Point mutations in a nanobody against an Agrobacterium gene transfer agent family protein

The nanobody covered a surface formed by the N-terminal strand region of this Agrobacterium gene transfer agent family protein, a helical stretch near its C-terminus and the loop that follows. No binder was made or assayed, so all structures and outcomes below are computed.

Target sequence: MTIKSQFDGAEREFKIDPKHVAMFEGVLGRSLFAVLKEFTAGQWRFNDLALVLSFSLYGPTADLRRIDDMARSASRLGMPYSGIFPYSPHPAVIKHLQDEGHGNYADLAAAILSEAIFRGATPNGEA

Starting nanobody: EVQLVESGGGVVQPGGSLRLSCVASRITFRMLIVAWYRQTPGNQRDWLATIYARGRTDYADSVKGRFTVSRDNAKNTVYLQMNSLRPEDTALYYCRDIIYGYWGQGTLVTVSS

Folding the sequences together gives this model.
Amino acid sequence: MTIKSQFDGAEREFKIDPKHVAMFEGVLGRSLFAVLKEFTAGQWRFNDLALVLSFSLYGPTADLRRIDDMARSASRLGMPYSGIFPYSPHPAVIKHLQDEGHGNYADLAAAILSEAIFRGATPNGEA
Amino acid sequence: EVQLVESGGGVVQPGGSLRLSCVASRITFRMLIVAWYRQTPGNQRDWLATIYARGRTDYADSVKGRFTVSRDNAKNTVYLQMNSLRPEDTALYYCRDIIYGYWGQGTLVTVSS
């Protein structure tokens, strides 16, 4: 299920596709669960907020997909990839956060992360 | 473990109003983020409104201006005030804790002349 919210003047749909979780953890440099814990503890960073909103709205770029494919292939061959997972927050997301007070969206980012982590394990049988 | 219980559904004429309640238990209410959904037979659940932990609200375009979500932290309760009801608002209405993904059982609203 996706998270819906008014954002940047429109009703928007936020989702981190289960297939992209490992890729996005590469972008963040740590697990989604670690980032969620930071959000629930009030210790979130602006760039992580902007990345969560951007990735959940727009998904990966072609460049990020290419790097992720290479990193996965290298890992299967025992040659771990140690470079950058290239992904920048979307400029429209940055502008909206700067204009509207970015702290107002920390709860939304937490909800997006939680949905991505727990969707397949909900007690309501939605697996 | 979270429990959510909706109530307040019933039969109302077009143009009427209803207030739904969602009572939450077994959680710290300050972290509770509640969204309202509705479902008609054969369709997916449609998002209607969200109230965030600090009181910010969002509405789907289809209900904006007619529905208002609010919360009473002392009672661990979220409300959905529905005004100017139309026959197409007839549905099973659910509340959901969007952090942990729990659903209530639903409350039926019928708008019929």

Residues are numbered sequentially along each chain, not by an antibody scheme. In the starting model, the binder's framework and CDR2 lay along target residues M1 to E11, while all three CDRs reached the helical surface. Each candidate carried one binder mutation and was compared with the incumbent, the best design up to that point.

Candidate 1. I33→H altered a CDR1 residue that packed against target D107. Predicted binding was essentially unchanged, and the starting design remained the incumbent. Histidine made the same contact, so a polar ring appeared to offer no advantage beside this carboxylate.

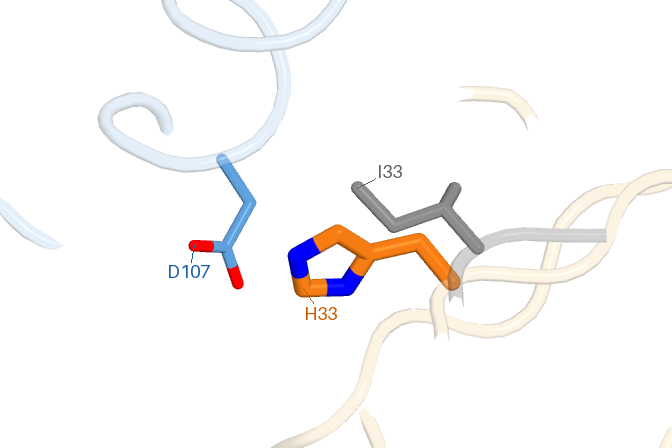
I33→H beside target D107, with the old side chain gray, the new one orange and target residues blue. The close-ups each come from a single predicted structure, whose polar contacts are dashed; only those that persist from model to model count as bonds in the text.

Candidate 2. D58→E lengthened a CDR2 side chain that hydrogen-bonded to target S5 and lay against S5 and Q6. The result was a large predicted loss, and the mutation was dropped. No reliable binding pose emerged. Since the charge was preserved, the extra methylene probably spoiled a close fit to the target strand.

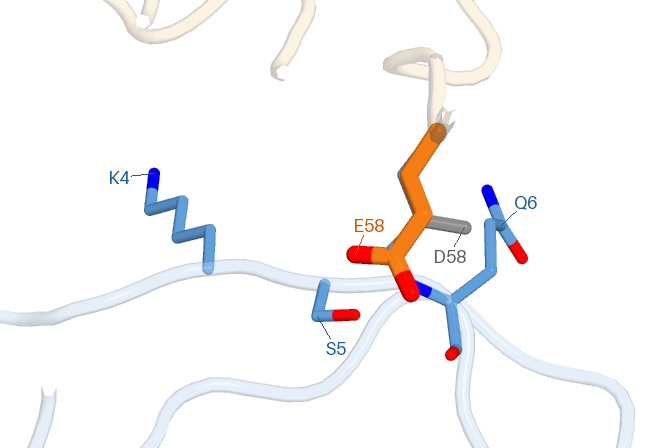
D58→E laid onto the earlier design's pose, with target K4, S5 and Q6.

Candidate 3. M31→R replaced a CDR1 methionine that rested on target T40. This candidate was predicted to bind more tightly and became the incumbent. The arginine formed no persistent contact with the target, so the contacts did not explain the gain.

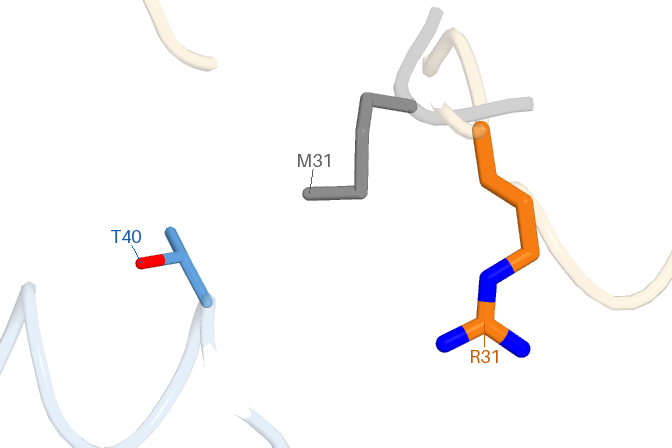
M31→R near target T40.

Candidate 4. G101→P changed a CDR3 glycine that only grazed the target loop from G120 to P123. It ranked lower and was not kept. Proline packed against target F118, but its ring restricts the backbone and may have excluded a conformation that glycine allowed.

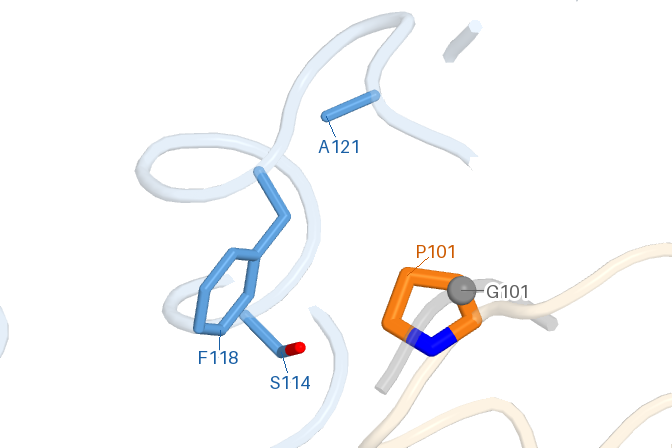
G101→P with target S114, F118 and A121.

Candidate 5. R56→L replaced a CDR2 arginine that lay against target Y105 and, in the starting model, also hydrogen-bonded to the backbone of target N104. The candidate was a much poorer predicted binder and was discarded. Its placement on the target was uncertain. Leucine is shorter and has no side-chain hydrogen-bond donor, so this site probably needed arginine's reach or polar tip.

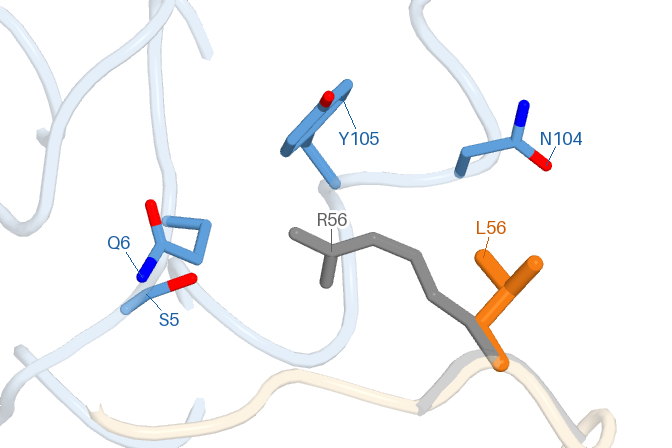
R56→L laid onto the earlier design's pose, with target S5, Q6, N104 and Y105.

Candidate 6. Y59→R changed a CDR2 residue whose backbone hydrogen-bonded to target Q6. It ranked about level with the incumbent, which stayed. The bond survived, as would be expected for a contact made by the main chain.

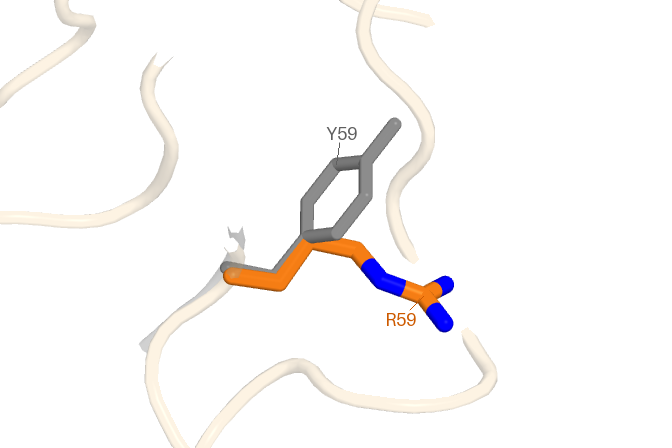
Y59→R, with no target residue close enough to be drawn.

Candidate 7. I98→F put an aromatic ring in place of a CDR3 isoleucine that packed on target A111. The candidate was predicted to bind more weakly and was set aside. Its pose was unreliable, leaving no contacts to interpret, but the ring may have been too bulky for the space against the helix.

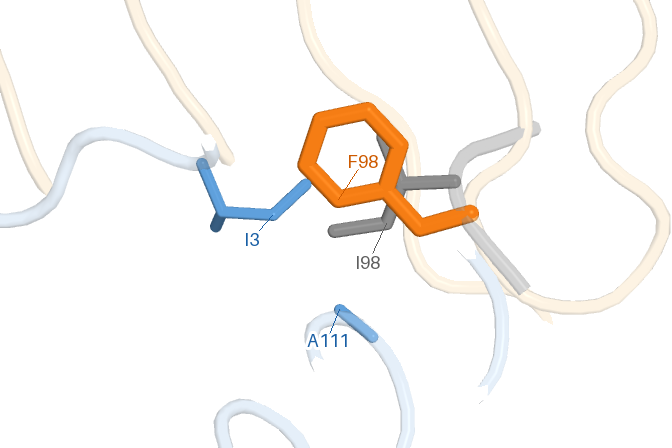
I98→F with target I3 and A111.

Candidate 8. I98→L exchanged the same isoleucine, resting on target A111, for its isomer. This gave a predicted gain, and L98 was carried forward. Leucine kept the A111 contact and also reached target I3. Moving the branch one carbon outward probably suited the hydrophobic space between target strand and helix.

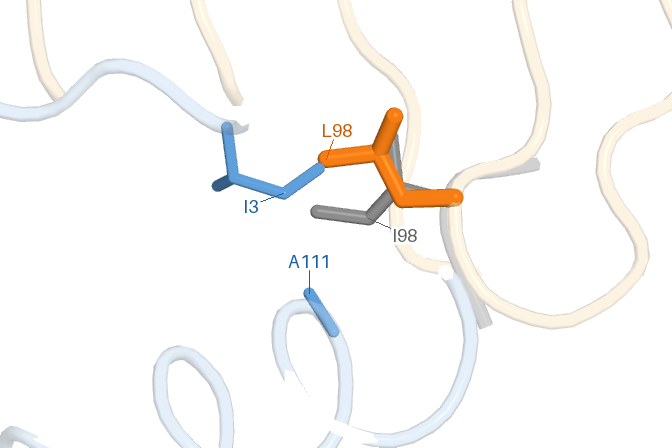
I98→L with target I3 and A111.

Candidate 9. L98→Y replaced the new leucine, which touched target I3 and A111. It ranked far lower, and leucine was retained. Tyrosine touched both residues too, but binder Y37 lost its packing on target M1. Together with the phenylalanine result, this suggested that an aromatic ring crowded the site and could disturb neighboring contacts.

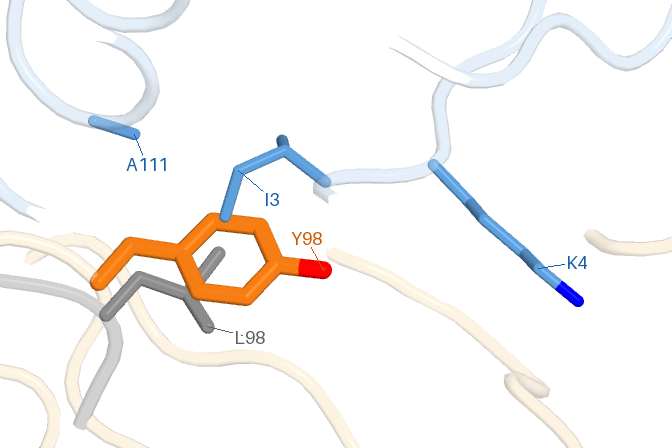
L98→Y with target I3, K4 and A111.

Candidate 10. Y102→L changed a CDR3 tyrosine that lay on target P123 and N124. There was no appreciable change in predicted binding, and the incumbent stood. Leucine held no lasting contact, which implied that the tyrosine's packing on this loop contributed little.

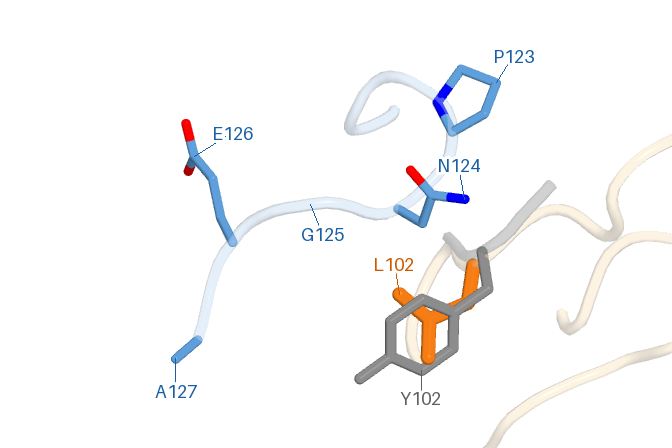
Y102→L beside the target segment from P123 to A127.

Candidate 11. Y100→T shrank a CDR3 residue that had no consistent contact with the target. The candidate was a better predicted binder and took over as incumbent. Threonine merely brushed target S114, too little to account for the gain. Removing an unengaged ring may have helped the loop settle.

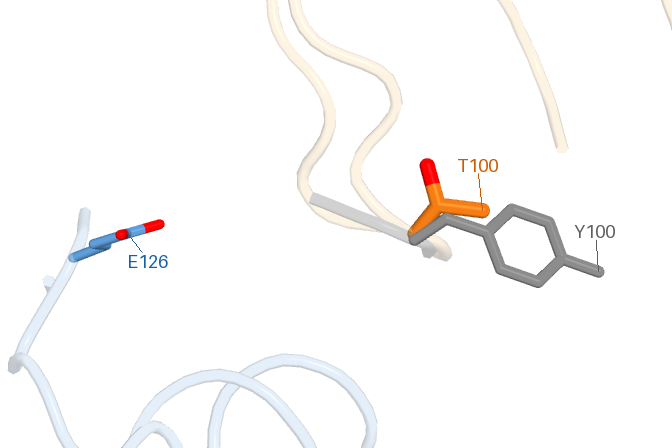
Y100→T with target E126.

Candidate 12. R96→I removed a CDR3 arginine that formed a salt bridge with target E115, although it also sat near the like charge of target R119. A predicted loss followed, so arginine was kept. Isoleucine packed on target M1, binder Y37 gained a hydrogen bond to the target T2 backbone, and binder W103 packed on target T122. These additions apparently did not make up for the ion pair.

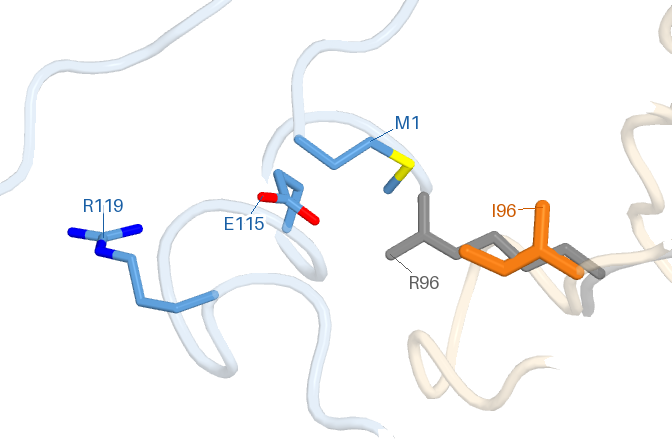
R96→I with target M1, E115 and R119.

Candidate 13. D58→T replaced the CDR2 aspartate, which in this incumbent packed on target S5 and Q6 and hydrogen-bonded to both S5 and the Q6 backbone. The candidate was predicted to bind far more weakly and was rejected. It could not be placed on the target with confidence. A branched side chain with a single hydroxyl probably could not reproduce the carboxylate's hydrogen bonds.

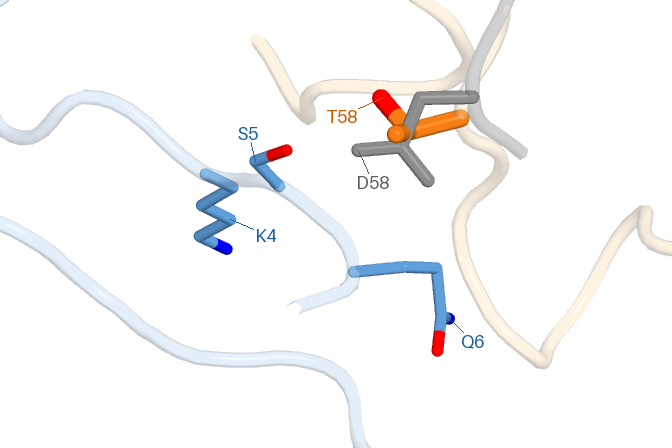
D58→T laid against target K4, S5 and Q6.

Candidate 14. T100→K introduced a positive charge at the CDR3 position that brushed target S114. The ranking hardly moved, and threonine stayed. Lysine likewise only skimmed S114, while binder R31 gained a hydrogen bond to the target T40 backbone without evident benefit. The earlier gain at position 100 therefore seemed to owe more to losing tyrosine than to acquiring threonine.

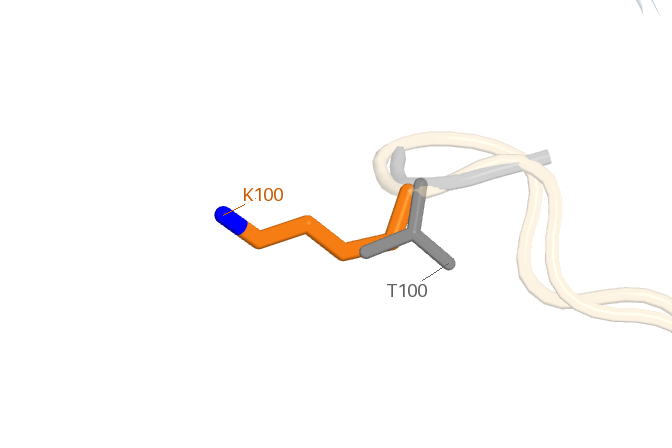
T100→K, with no target residue close enough to be drawn.

Candidate 15. Y102→N changed the CDR3 tyrosine, which had no stable target contact in this incumbent. The two designs were comparable predicted binders, and the mutation was not adopted. Asparagine was also unengaged. Aromatic, aliphatic and polar residues all seemed acceptable at this peripheral position.

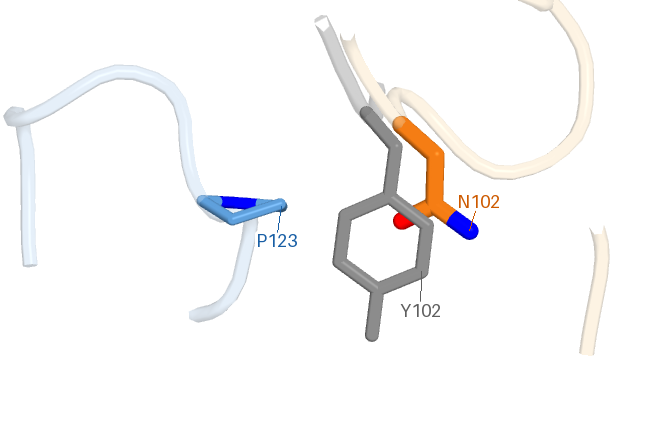
Y102→N near target P123.

Candidate 16. R96→E reversed the charge of the CDR3 residue that paired with target E115 and lay near target R119. It ranked lower and was dropped. The glutamate now sat close to the like charge of E115, and binder R56 gained packing on target N104. As with isoleucine, the missing salt bridge was the likeliest cause.

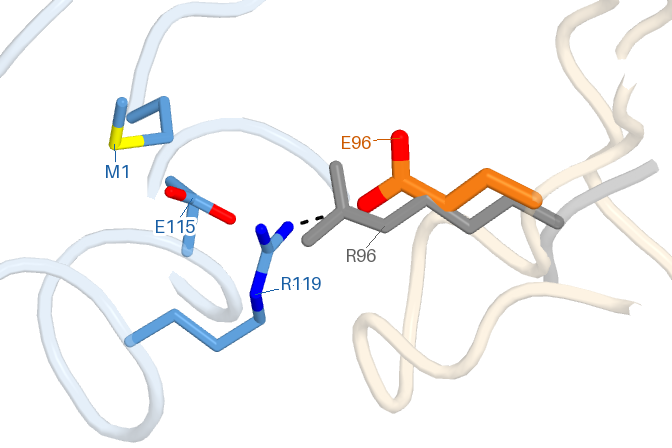
R96→E with target M1, E115 and R119.

Candidate 17. I99→L altered a CDR3 residue that packed on target A110 and hydrogen-bonded through its backbone to target S114. The candidate was predicted to bind more tightly and replaced the incumbent. Leucine made the same contacts, so they did not explain the difference, though its shape may have fitted the helix surface better.

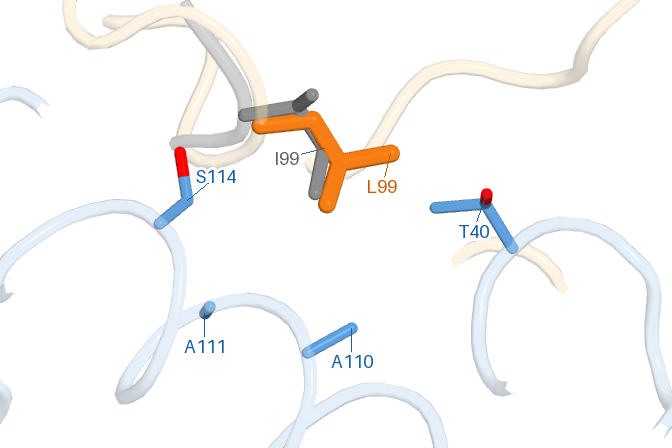
I99→L with target T40, A110, A111 and S114.

Candidate 18. D58→E was applied to the current incumbent, where the aspartate still packed on target S5 and Q6 and hydrogen-bonded to S5 and the Q6 backbone. The predicted loss was large, and aspartate was retained. Glutamate kept its S5 contacts but lost those with Q6, and binder W47 no longer packed on target S5. This supported the inference that the longer side chain fitted the strand poorly.

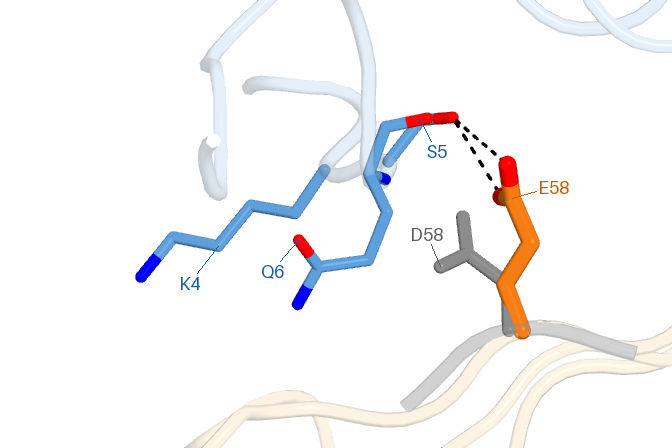
D58→E with target K4, S5 and Q6.

The best design overall was candidate 17, carrying M31→R + I98→L + I99→L + Y100→T. It was a far better predicted binder than the starting nanobody, and its interface was modelled with confidence.

Final nanobody: EVQLVESGGGVVQPGGSLRLSCVASRITFRRLIVAWYRQTPGNQRDWLATIYARGRTDYADSVKGRFTVSRDNAKNTVYLQMNSLRPEDTALYYCRDLLTGYWGQGTLVTVSS

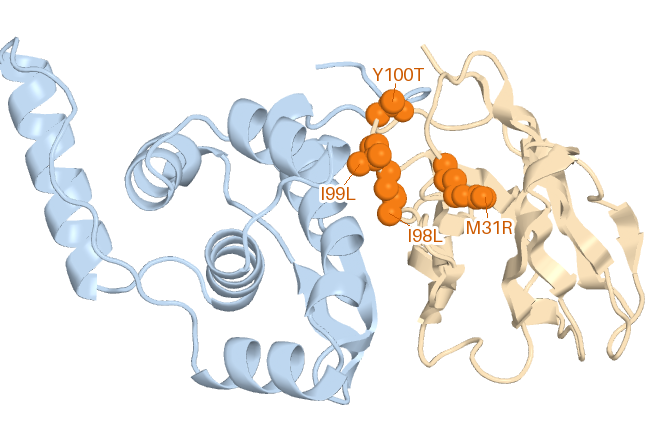
The final complex, with the target pale blue, the binder pale orange and side chains that differ from the start as orange spheres.

The predictions favored three polar anchors on the binder: a short carboxylate at 58 for target S5 and Q6, arginine at 56 for target Y105 and the N104 backbone, and a positive charge at 96 opposite target E115. Against target A110 and A111, they favored leucine over isoleucine at both 98 and 99, although the contact between binder L98 and target I3 was absent from the final model. Binder Y37, W47, Y52, D61 and W103 also contacted the target but were never varied.

Binder positions 33, 59 and 102 tolerated the substitutions tried. Arginine was preferred to methionine at 31, and threonine or lysine to tyrosine at 100, for reasons the contacts left open. The changes to avoid, according to the predictions, were glutamate or threonine at 58, leucine at 56, loss of the positive charge at 96, aromatic rings at 98 and proline at 101.